Mutating a nanobody against a BrnT family toxin

A glutamate sits on a helix of the target, its negative charge lying between a pair of leucines and the aromatic rings near the start of the chain. The target is a BrnT family toxin from Alphaproteobacteria, and the binder is a nanobody.

Target sequence: MIFEWDANKAQINLEKHGVSFELATLIFEDIDRITVKDTRHDYGEERNIILGQVVGRVLVVVTTERDTTQTIRIISARKANKREGRRYDDR

Starting nanobody: QVKLQESGGGLVQPGESLTLSCAVSVRNSRILIMGWYRQAPGKQREMVASIPSRSSVAYLDSVKGRFTVSRDNTKNTVKLQMNSLKPEDTAIYYCNAYVESDDEVNQYWGQGTQVTVSS

Every structure here is predicted, and every binding outcome is inferred from those predictions, not measured. Numbering is sequential along each chain, and residues belong to the nanobody unless marked as the target's.

The glutamate, target E22, initially accepts a hydrogen bond from framework Y37. CDR1 and CDR3 cover target L23, L26 and V55, while the CDR2 backbone pairs with target M1 and F3. Each trial mutates the best design so far, called the incumbent.

Q: What do S55N, S56R and A58V do together in CDR2?

A: Predicted binding is essentially unchanged. N55 keeps the backbone hydrogen bond to target M1, and V58 touches target F3 and W5 as alanine does. R56 adds a salt bridge to target E29, with no evident net benefit. The starting design remains the incumbent.

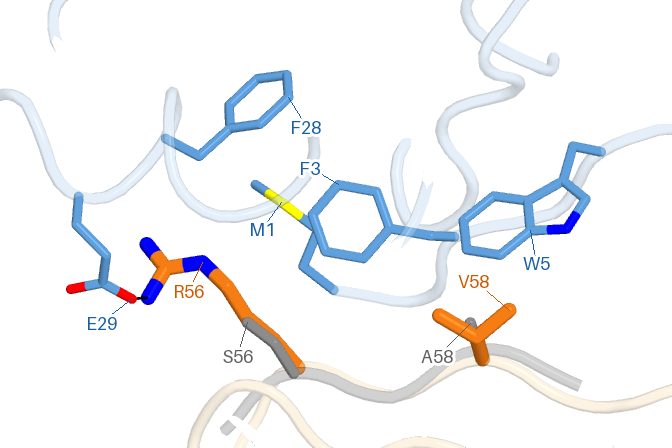
S56R and A58V near target M1, F3, W5 and E29, with old side chains gray, new ones orange and target residues blue. Here and below, any dashes link polar atoms that lie close in one sampled model; some don't hold up in repeat predictions, and the text doesn't count them.

Q: What about P52R, also in CDR2?

A: Predicted binding is improved. Proline only grazes target T25 and L26. Arginine lies against both and target F3, hydrogen-bonds to target T25 and forms a salt bridge with target E22. Its long stem and charged tip probably suit this mixed surface. S50 also gains a hydrogen bond to target E22, although S55 and Y98 lose theirs to target M1 and S20. P52R is carried forward.

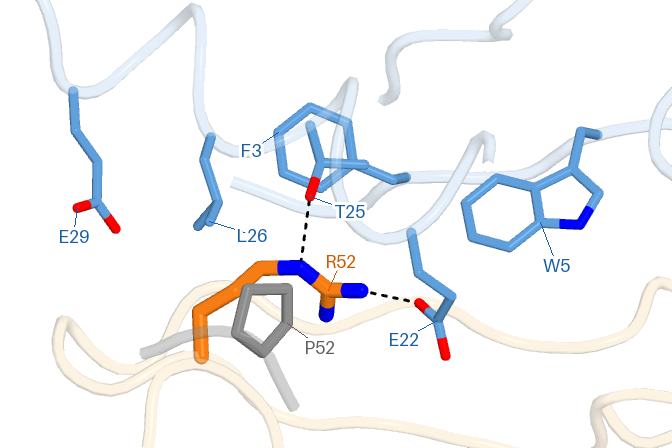
P52R among target F3, E22, T25 and L26.

Q: How does CDR2 respond to S50K, S56D and V57I?

A: The modelled interaction gets much weaker, and the incumbent stays. Originally S50 bonds to target E22, S56 touches target M1 and F3, and V57 pairs with their backbone. The variant cannot be placed reliably. Lysine might crowd R52, but no mutation can be singled out.

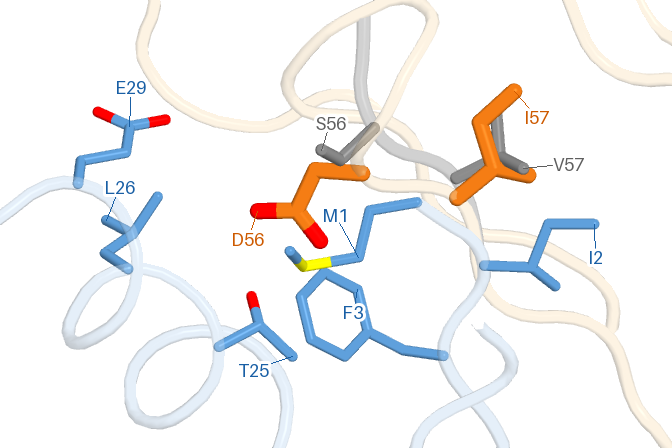
V57I and S56D, overlaid on the incumbent's pose, near target M1, I2 and F3.

Q: What does D103G do in CDR3?

A: It leaves predicted binding about the same and is not kept. Aspartate has no steady contact, and glycine merely brushes target V55. S53 gains a hydrogen bond to target E29 while E100 loses its contact with target V55, perhaps an even trade.

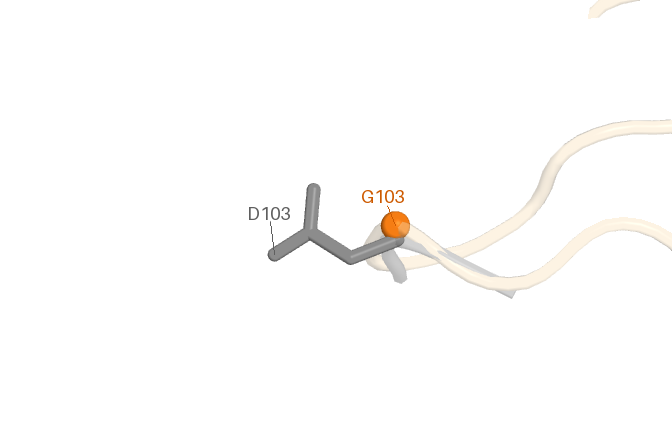
D103G, with no target residue close enough to draw.

Q: And N106H, further along CDR3?

A: Predicted binding is effectively unchanged, plausibly because neither side chain steadily touches the target. The incumbent keeps N106.

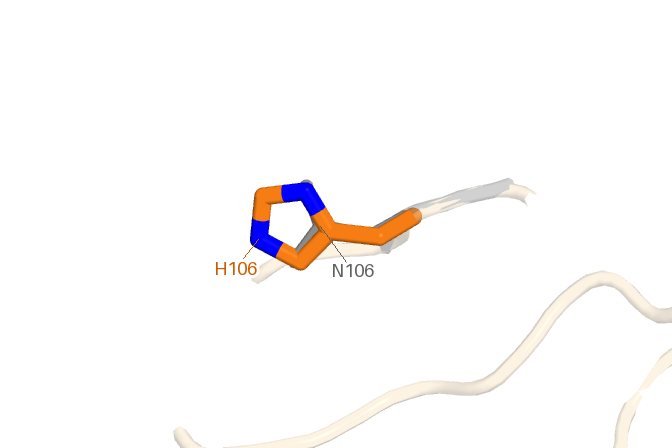
N106H, with no target residue within drawing range.

Q: What follows from S53Y in CDR2?

A: The modelled interaction stays about as strong. Serine only skims target E29, and the larger tyrosine finds no lasting partner, so this position seems peripheral. S53 stays.

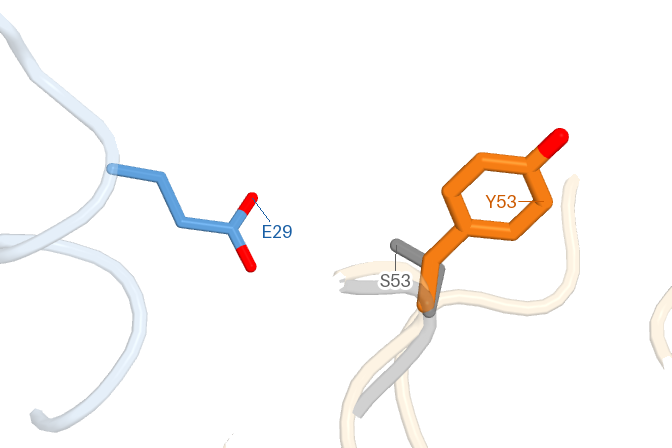
S53Y near target E29.

Q: How do I33T, S56K and Y98W, one in each CDR, fare?

A: They are predicted to weaken binding greatly and are dropped. In the incumbent, I33 and Y98 both press against target E22 and L23, I33 also reaches target L26, and S56 meets target M1 and F3. No dependable pose emerges for the variant. Polar threonine and bulky tryptophan may fit the helix poorly, but their effects cannot be separated from the lysine's.

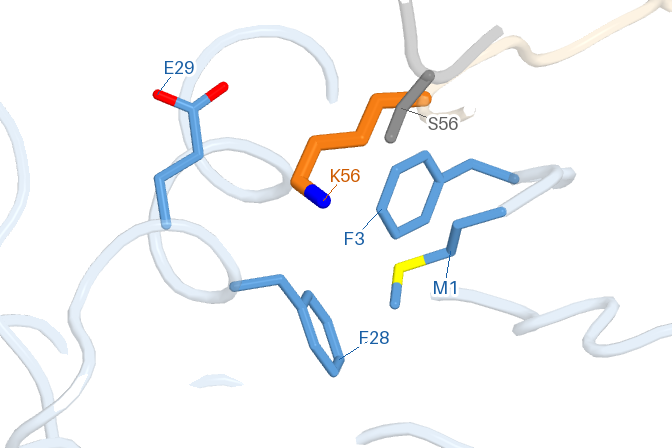
S56K, overlaid on the incumbent's pose, near target M1, F3, F28 and E29.

Q: What about L32M in CDR1 with E100D and V105I in CDR3?

A: Predicted binding is reduced, so the incumbent stands. M32 still touches target L26, and I105 still touches target L23 and V55, but the shorter D100 hardly reaches target V55. That lost packing is a possible cause, though it is not tested alone.

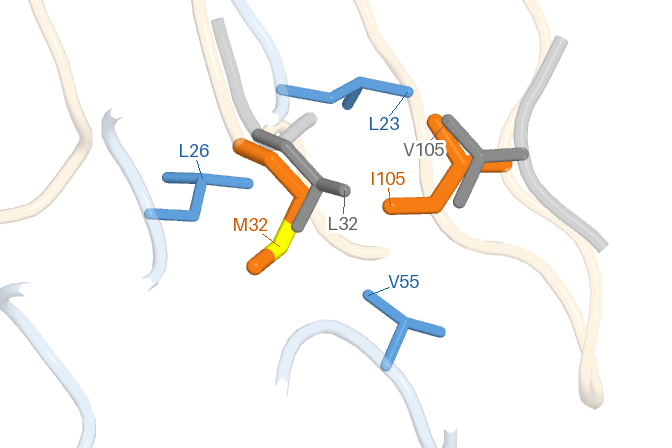
V105I and L32M with target L23, L26 and V55.

Q: What happens with I33F in CDR1 plus R54H and A58F in CDR2?

A: The modelled interaction gets far weaker, and none is kept. The original residues rest on the target's helix (I33), target E29 (R54) and target F3 and W5 (A58). The new rings may be too large for these spaces, but the variant's placement is too uncertain to tell.

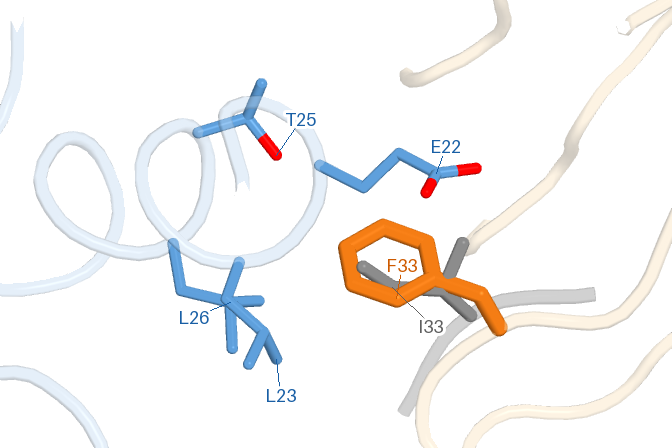
I33F beside target E22, L23, T25 and L26.

Q: How about R54W and A58G in CDR2 with V105I in CDR3?

A: Predicted binding is sharply reduced, and the incumbent holds. I105 preserves valine's contacts, but W54 scarcely meets target E29, where arginine packs. G58 loses target W5 and only grazes target F3, suggesting that alanine's methyl group fills useful space, although the blame may be shared.

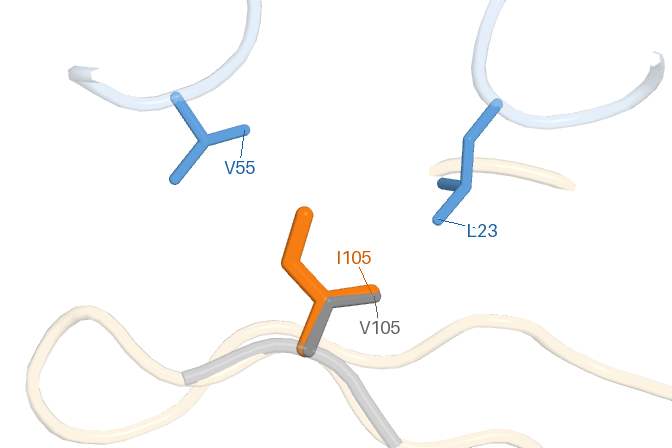
V105I beside target L23 and V55.

Q: What does A58D do alone?

A: It is predicted to weaken binding severely and is discarded. The variant has no trustworthy pose. Alanine nestles against target F3 and W5, and burying a negative charge against those rings would probably strip it of water without supplying a partner.

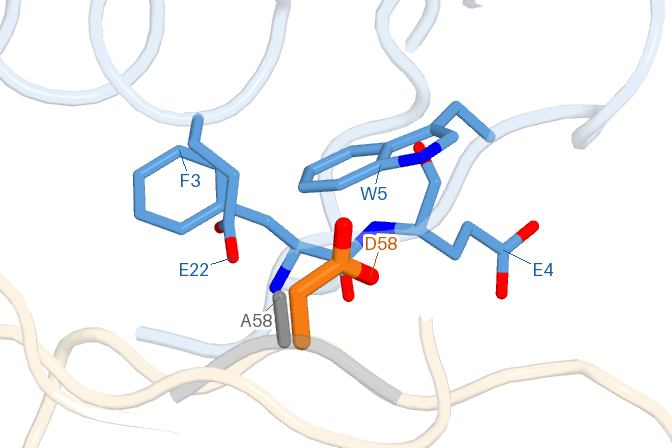
A58D, overlaid on the incumbent's pose, near target F3, E4, W5 and E22.

Q: What comes of R54S in CDR2 with E100L and V105P in CDR3?

A: The modelled interaction gets stronger. S54 keeps contact with target E29 and adds a hydrogen bond to it. L100 replaces an acid against target V55, plausibly a better match for that nonpolar residue, and P105 retains contact with target L23 and V55. E104 also gains a salt bridge to target R57. All three mutations enter the incumbent, with their individual contributions unknown.

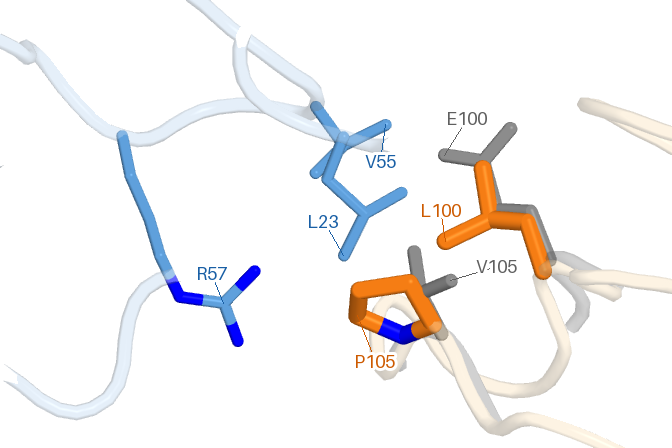
V105P and E100L with target L23, V55 and R57.

Q: What is the effect of Y98L in CDR3?

A: Predicted binding is reduced. Tyrosine spans target E22 and L23, whereas leucine reaches only the latter. I33 also loses target L23, and R52 loses target L26, so the ring may support the packing around it. Y98 stays.

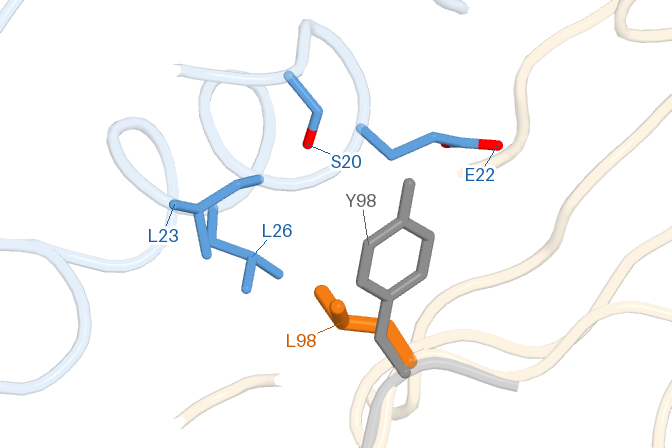
Y98L near target S20, E22, L23 and L26.

Q: And P105R, in the same loop?

A: The modelled interaction gets much weaker, with no reliable placement for the variant. Proline sits against target L23 and V55, a nonpolar patch that probably accommodates a long, charged side chain poorly. The incumbent keeps P105.

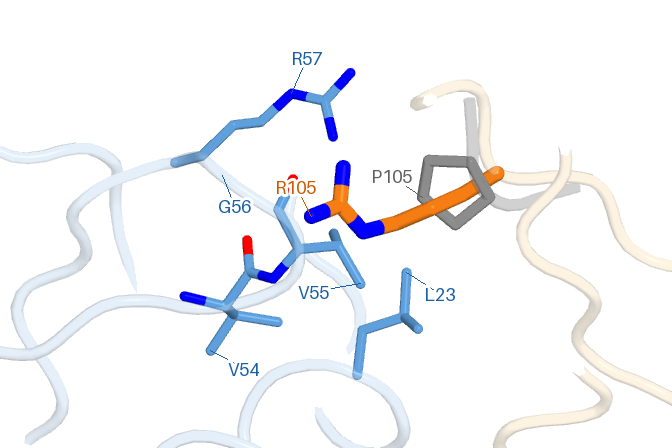
P105R, overlaid on the incumbent's pose, near target L23, V55 and R57.

Q: How does S50N in CDR2 fare?

A: It is predicted to weaken binding and is set aside. Serine hydrogen-bonds to target E22, while asparagine only brushes target E22 and W5. Y98 regains its bond to target S20, but R52 loses its salt bridge and S54 its packing against target E29. The larger amide appears to disturb the arrangement around the glutamate.

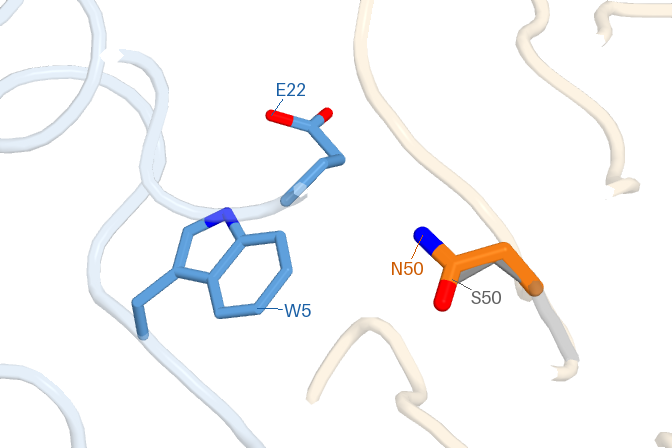
S50N beside target W5 and E22.

Q: What about S50H and R52H in CDR2 with P105I in CDR3?

A: Predicted binding is greatly reduced, and none is adopted. H50 touches target W5, E22 and T25, H52 keeps arginine's packing and hydrogen-bonds to target T25 and E29, and I105 keeps proline's contacts. However, the S50 hydrogen bond and R52 salt bridge to target E22 are gone, as is the bridge from E104 to target R57. The new contacts seemingly cannot replace these, though no single mutation is isolated.

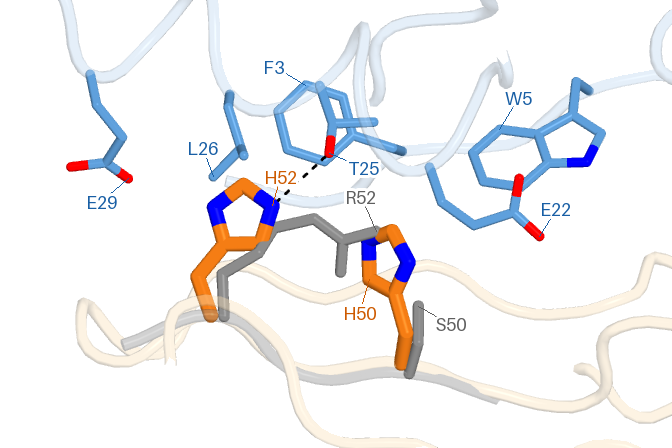
R52H and S50H among target F3, W5, E22, T25 and E29.

The best design overall carries P52R, R54S, E100L and V105P. Its predicted binding is greatly improved over the start, and its interface is modelled with confidence.

Final nanobody: QVKLQESGGGLVQPGESLTLSCAVSVRNSRILIMGWYRQAPGKQREMVASIRSSSSVAYLDSVKGRFTVSRDNTKNTVKLQMNSLKPEDTAIYYCNAYVLSDDEPNQYWGQGTQVTVSS

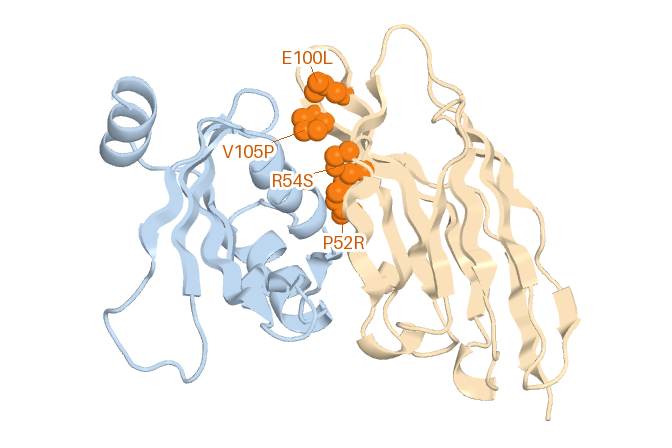
The final complex, with the target pale blue, the nanobody pale orange and the side chains that differ from the start as orange spheres.

The predictions favor a binder that surrounds target E22 with polar partners: Y37, a small hydroxyl at 50 and arginine at 52. They favor keeping the backbone pairing of V57 and Y59 with the start of the target chain, and a small nonpolar residue at 58 against target F3 and W5. Over target L23, L26 and V55, the preferred design places L32, I33, aromatic Y98 and nonpolar residues at 100 and 105, while S54 and E104 meet target E29 and R57. The predictions argue against aspartate at 58, arginine at 105, leucine at 98 and larger residues at 50, and show little to gain from the mutations tried at 53, 103 and 106.